# Side-chain replacements in a nanobody against a bacterial toxin

The target is a bacterial toxin, or possibly one domain of it.

Target sequence: MDIIWDKNKNDLLKLSRNISFEEISEKIVNKEYIDIIENPIREDQLYFIMSINNYIWILLFIIDEKLNIVLKTAFPSRKFNMKYGGRK

Starting nanobody, numbered sequentially along its chain: QWQLVESGGGLVQAGGSLRLSCTASGFPVFFLIMGWYRQTAGNEREWVAFIMRRGSKTYADSVKGRFTISRDNAKNTVYLQMNSLKPEDTAVYYCAALAFDPAGIRSYWGQGTPVTVSS

All structures and effects on binding are a prediction model's presumably reasonable guesses, and none has been measured.

## 1. R53M+F100M+I105V

In the binder's CDR2, R53 forms a salt bridge with target D35 and a hydrogen bond to the I36 backbone. In CDR3, F100 rests on target Y33 and I36, and I105 on target M1 and I69.

Computed binding is essentially unchanged, and the starting design remains the parent sequence. M53 trades the polar contacts for packing against target I37 and E38 and a backbone hydrogen bond to E38. M100 and V105 keep their predecessors' partners, suggesting that these hydrophobic surfaces accept more than one shape.

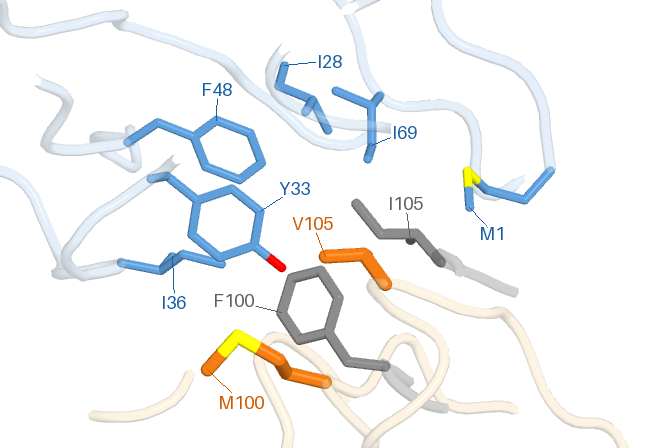
I105V and F100M, with old side chains gray, new ones orange, and target residues, including M1, Y33, I36 and I69, blue. Throughout, dashed lines are the polar contacts of just the one model drawn; a bond that most other predictions lack is treated as absent in the text.

## 2. L98R+I105V+S107P

These three CDR3 residues all touch target M1. In addition, L98 reaches target I63, I105 target I69, and S107 target L67.

The mutant is predicted to impair binding and is dropped. No reliable arrangement of the complex emerges. A charge among hydrophobic groups or a proline restricting the backbone could be responsible; I105V, tolerated in the first mutant, is less suspect.

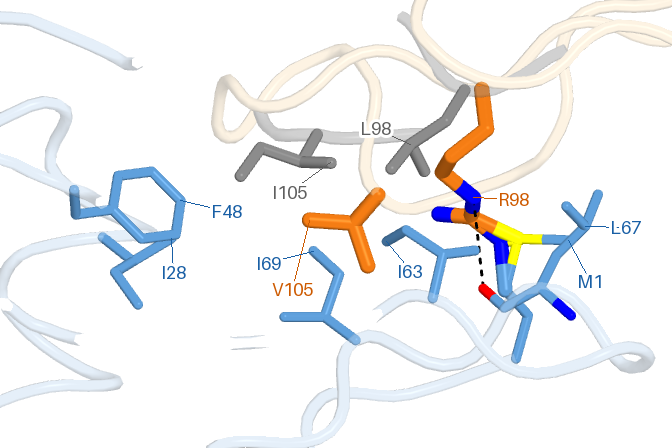
L98R and I105V with target M1, I63, L67 and I69.

## 3. M52R

M52, in CDR2, lies against target E38 and L46.

Computed binding goes up, and R52 enters the parent sequence. The arginine packs against target D44, while neighbouring contacts rearrange: binder F50 moves from target I63 to E65, and binder R53 settles against target E38. A long, positive side chain probably suits this acidic loop, although R52 shows no salt bridge.

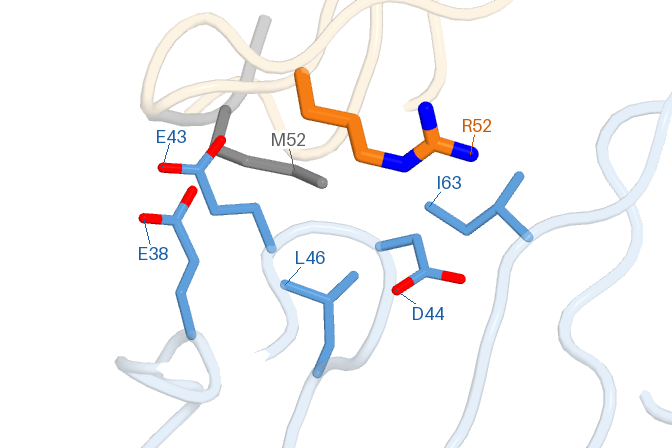
M52R with target E38, E43, D44 and L46.

## 4. S56R+F100Y

In the new parent sequence, S56 of CDR2 contacts target E43, and F100 contacts target I36.

Predicted binding stays level, so neither replacement is kept. R56 forms a salt bridge with target D44, and Y100 covers target Y33 and I36. Meanwhile, binder R54 loses a hydrogen bond to target N39, and I105 leaves target M1. The gains and losses may cancel.

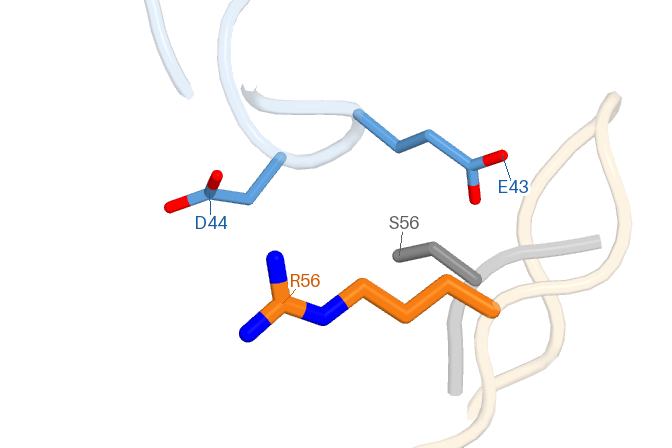
S56R with target E43 and D44.

## 5. R53W+R54L

Both CDR2 arginines form salt bridges with target E38. R54 also lies against target P40 and donates a hydrogen bond to the N39 backbone.

Computed binding goes down, and the arginines stay. The mutant cannot be placed on the target with confidence. Removing two positive charges beside an acidic loop is a plausible cause, though the bulk of tryptophan may also matter.

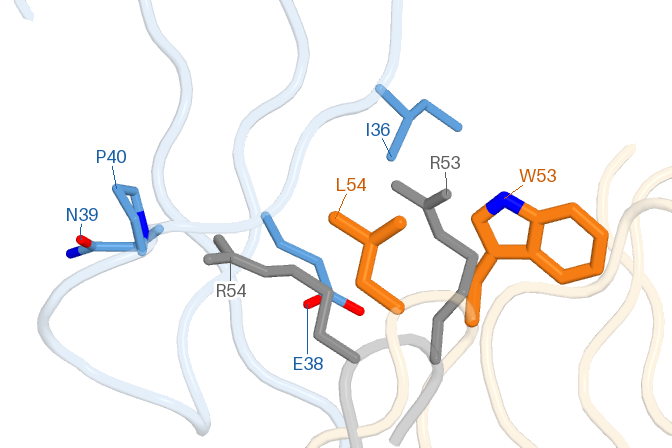
R53W and R54L with target I36, E38, N39 and P40.

## 6. R52K+R54N

Binder R52 rests on target D44, while R54 engages the target loop from E38 to P40.

This pair is predicted to impair binding and is discarded. Again the binding geometry is uncertain. Lysine preserves the charge but lacks arginine's flat guanidinium group, and asparagine gives up both charge and reach; either change could loosen CDR2's hold.

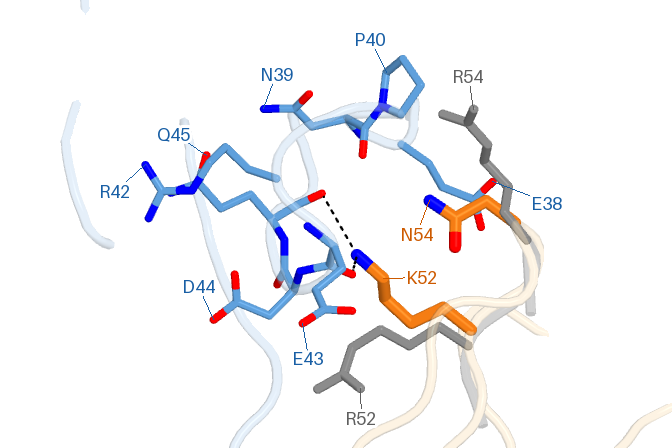
R52K and R54N with target E38, N39, P40, E43 and D44.

## 7. F30R+F100W

F30, in CDR1, has no lasting contact with the target, and F100, in CDR3, touches target I36.

Together the replacements are predicted to improve binding, and both are carried forward. R30 forms a salt bridge with target D35 and a hydrogen bond to the I36 backbone. W100 spreads over target Y33, D35 and I36 and hydrogen-bonds to Y33. The new charge pair and the broader ring could each contribute, but this mutant does not separate them.

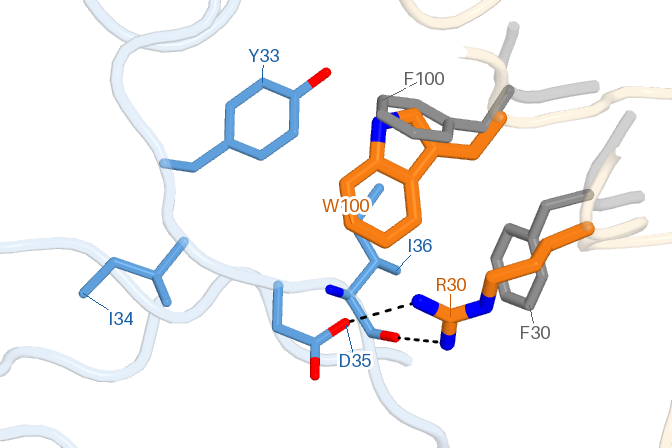
F30R and F100W with target Y33, D35 and I36.

## 8. L32F

L32, in CDR1, packs against target I36.

Computed binding hardly moves, and leucine is retained. F32 finds no stable partner, and the nanobody shifts on the target. R30 loses its bonds to target D35 and I36, while W100 picks up target E38 and L46, which may compensate.

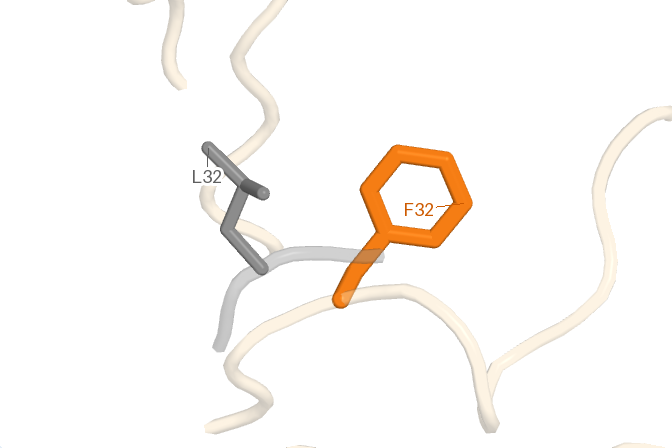
L32F, with the old binder laid onto the new pose and no target residue close enough to draw.

## 9. R52T

R52 of CDR2 lies against target D44.

With threonine here, computed binding goes down, so the parent sequence stands. T52 only grazes target E38 and E43, and binder S56 loses a hydrogen bond to E43. A short, neutral side chain apparently supplies neither the reach nor the charge that suits this loop.

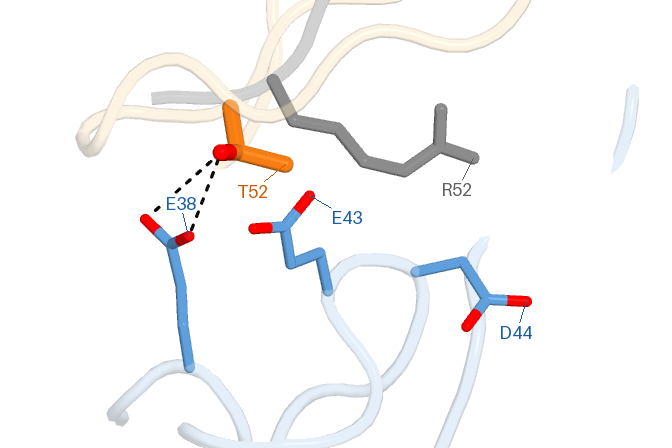
R52T with target E38, E43 and D44.

## 10. R30L+A97Y+S107A

Binder R30 bonds to target D35 and the I36 backbone, whereas A97 and S107 in CDR3 merely brush target L67.

No clear change in binding is predicted, and the mutant is set aside. L30 and Y97 make no persistent contacts, and A107 only marginal ones. Binder L32 gains target L46, and I105 gains target F61. The D35 salt bridge thus seems dispensable in this combination, perhaps because packing elsewhere offsets it.

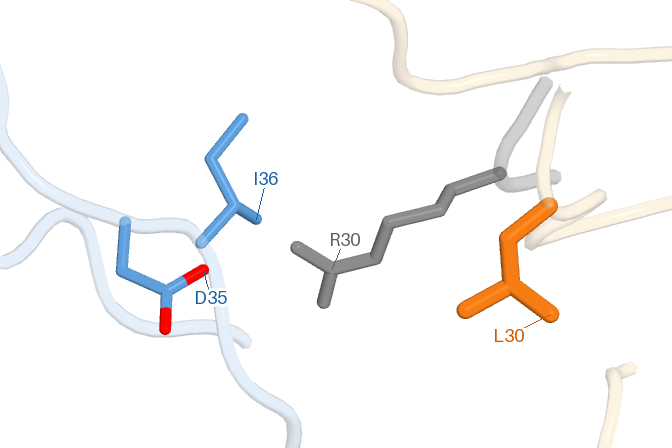
R30L with target D35 and I36.

## 11. G104A

G104, in CDR3, sits in glancing contact with target K31 and Y33.

The added methyl group is predicted to impair binding, and glycine stays. A104 skims only K31, and binder F50 loses target D64. These contacts explain little; the loop may need a backbone conformation that glycine adopts more easily.

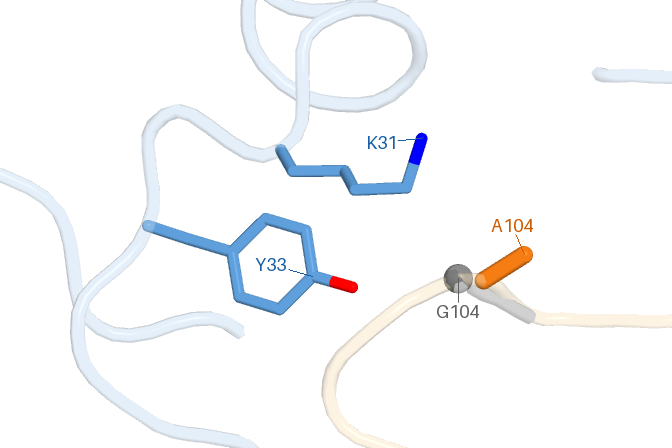
G104A with target K31 and Y33.

## 12. I33S

Binder I33, in CDR1, rests against target I63.

Computed binding holds steady, and the parent sequence is kept. S33 gives up the hydrophobic contact, but binder R54 and A103 gain backbone hydrogen bonds to target E43 and K31, respectively. The interface appears able to adjust around a smaller residue here.

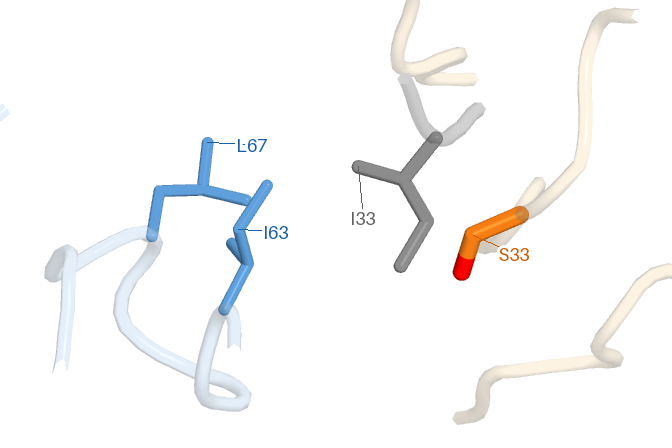
I33S with target I63 and L67.

## 13. M34V

M34, in CDR1, makes no sustained contact with the target.

The replacement is predicted to improve binding and joins the parent sequence. V34 does not engage the target either, so contacts offer no explanation. This position usually faces a nanobody's core, where a shorter, branched side chain might alter how CDR1 is supported.

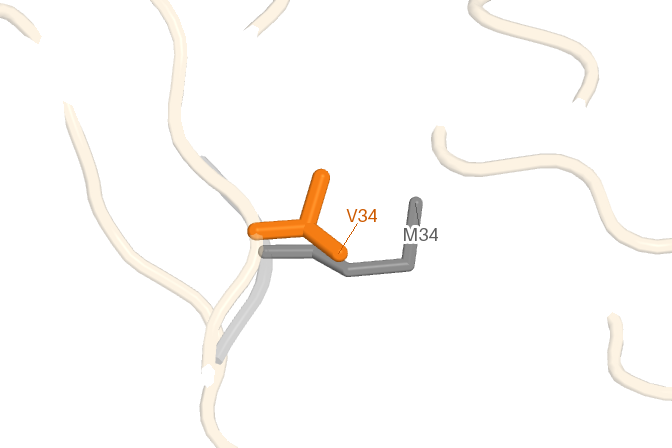
M34V, with no target residue close enough to draw.

## 14. V29P

V29 is another CDR1 residue without a regular partner on the target.

Computed binding goes up, and P29 is adopted. The proline likewise stays off the target, although binder I105 regains a contact with target M1 that the previous mutant had lost. Proline's restricted backbone may favor a loop shape suited to the complex.

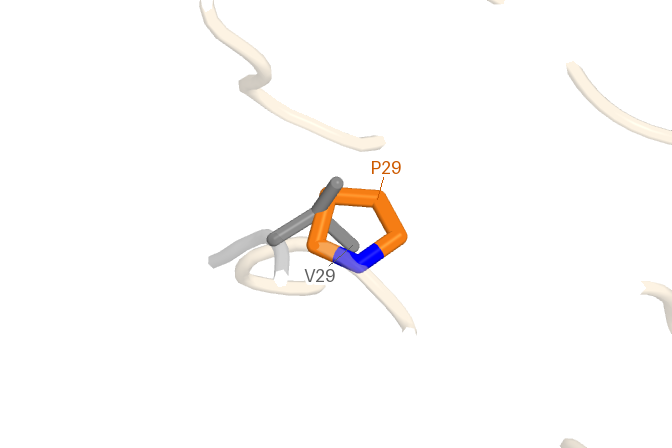
V29P, with no target residue near enough to show.

## 15. F31I+R53K+P102S

F31 of CDR1 has no consistent target contact. R53 of CDR2 packs against target E38 and forms a salt bridge with it, and P102 of CDR3 lightly touches target K31.

The combination is predicted to improve binding and becomes the parent sequence. K53 preserves both interactions with E38, I31 stays out of contact, and S102 remains marginal. Binder W100 even loses its hydrogen bond to target Y33. The contacts do not account for the gain, and no single replacement can be credited.

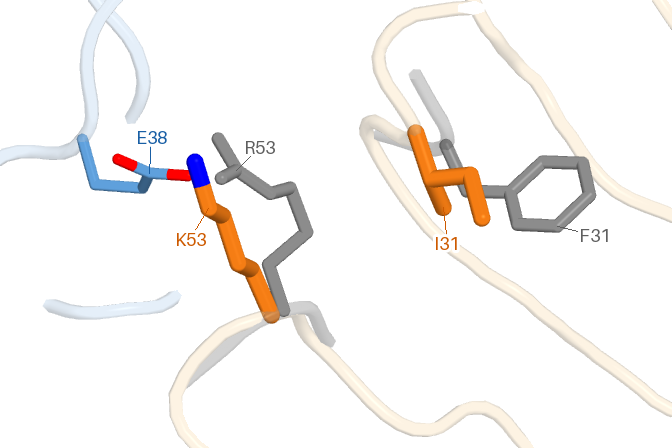
R53K and F31I with target E38.

## 16. I33Y

Binder I33 lies on target I63, part of a hydrophobic patch.

Computed binding goes down sharply, and isoleucine is kept. The tyrosine reaches target I63 and L67, but binder F50 loses target D64, I105 loses target M1, and the salt bridge to target E38 passes from K53 to R54. Since serine is tolerated here, the likely problem is bulk that displaces neighbouring contacts.

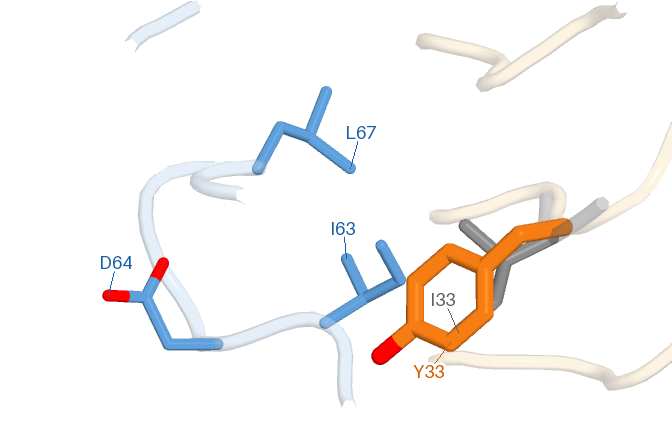
I33Y with target I63, D64 and L67.

## 17. R30Y

R30 of CDR1 pairs with the carboxylate of target D35.

Tyrosine is predicted to impair binding and is not retained. Y30 only brushes target I36, and binder R54 takes over target E38 from K53. Loss of the D35 salt bridge is probably not the whole cause, because leucine is tolerated in mutant 10, albeit in a different sequence context. The ring may also fit poorly.

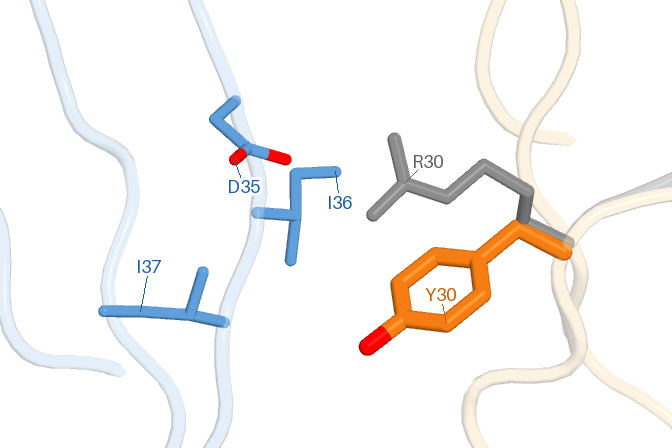
R30Y with target D35, I36 and I37.

## 18. I33P+G104D

Binder I33 contacts target I63, and G104 lies at the fringe of target K31 and Y33.

The pair is predicted to impair binding severely and is rejected. P33 still touches I63, and D104 packs against K31 without forming a salt bridge. Binder L32 loses target I36, and I105 loses target M1. Proline may distort the end of CDR1, and G104A has already suggested a cost for replacing the glycine.

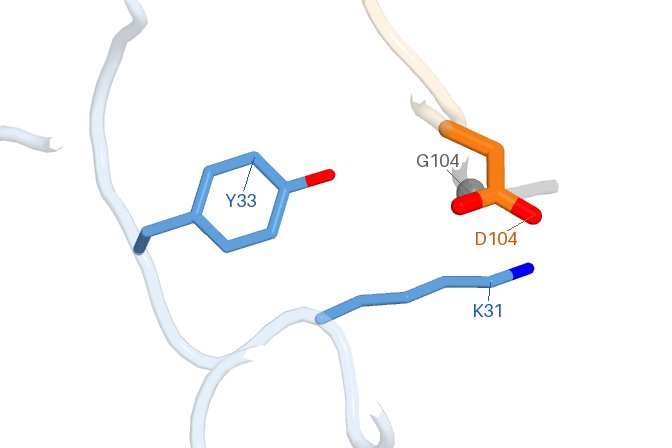
G104D with target K31 and Y33.

## 19. R52Y

Binder R52 sits against D44 in the target's acidic loop.

Computed binding goes down, and arginine remains. Y52 packs against both target E43 and D44, so contact alone seems insufficient. As with methionine and threonine, the missing positive charge is a likely explanation.

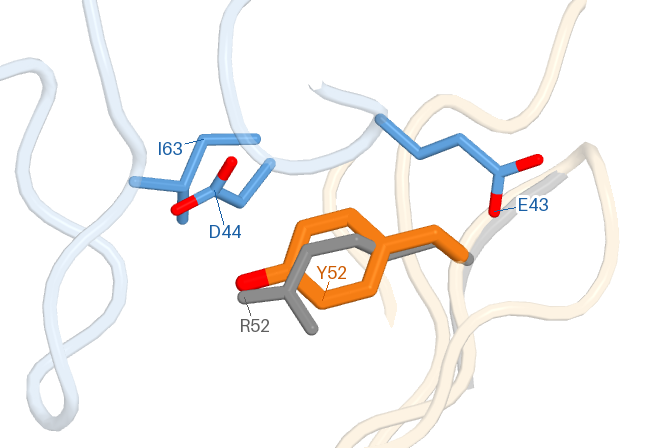
R52Y with target E43, D44 and I63.

## The resulting design

The best design carries V29P+F30R+F31I+M34V+M52R+R53K+F100W+P102S. Its predicted binding is far better than that of the start, and its interface is modelled with confidence.

Final sequence: QWQLVESGGGLVQAGGSLRLSCTASGFPPRILIVGWYRQTAGNEREWVAFIRKRGSKTYADSVKGRFTISRDNAKNTVYLQMNSLKPEDTAVYYCAALAWDSAGIRSYWGQGTPVTVSS

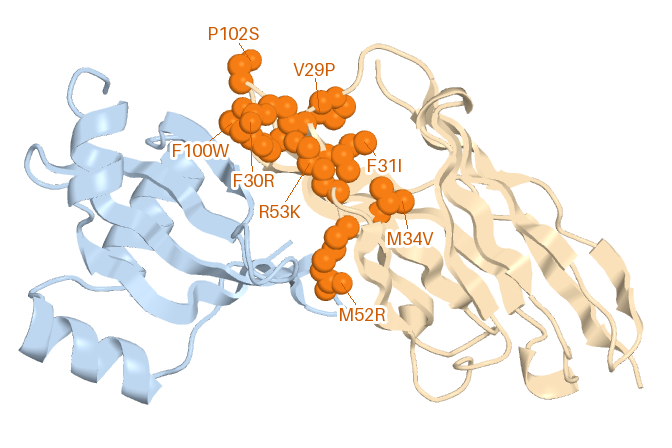
The whole final complex, with the target pale blue, the binder pale orange, and side chains that differ from the start as orange spheres.

## What the target favors in a binder

The predictions favor a positively charged CDR2 facing the target's acidic E38, E43 and D44. Arginine is the best residue tried at binder position 52, and lysine or arginine at 53 can pair with target E38. R54 and S56 add hydrogen bonds to the same loop. Both mutants that replace R54 along with a neighbour fare worse, while an extra arginine at 56 brings no evident gain.

Nonpolar side chains carry much of the remaining interface. Binder I33, F50, L98 and W109 cover the target patch of M1, I63 and L67, and I105 meets target M1, I36, F48 and I69. Framework Y37 and W47 lie against target E65. Position 100 accepts several large, mostly nonpolar residues over target Y33 and I36, with tryptophan favored in combination with R30, which pairs with target D35.

Away from direct contact, the predictions favor P29 and V34 in the binder, possibly for the shape they give CDR1. They argue for keeping glycine at 104, and for avoiding neutral residues at 52, tyrosine at 30 and especially at 33, and the combinations that put proline at 33 with aspartate at 104, or arginine at 98 with proline at 107.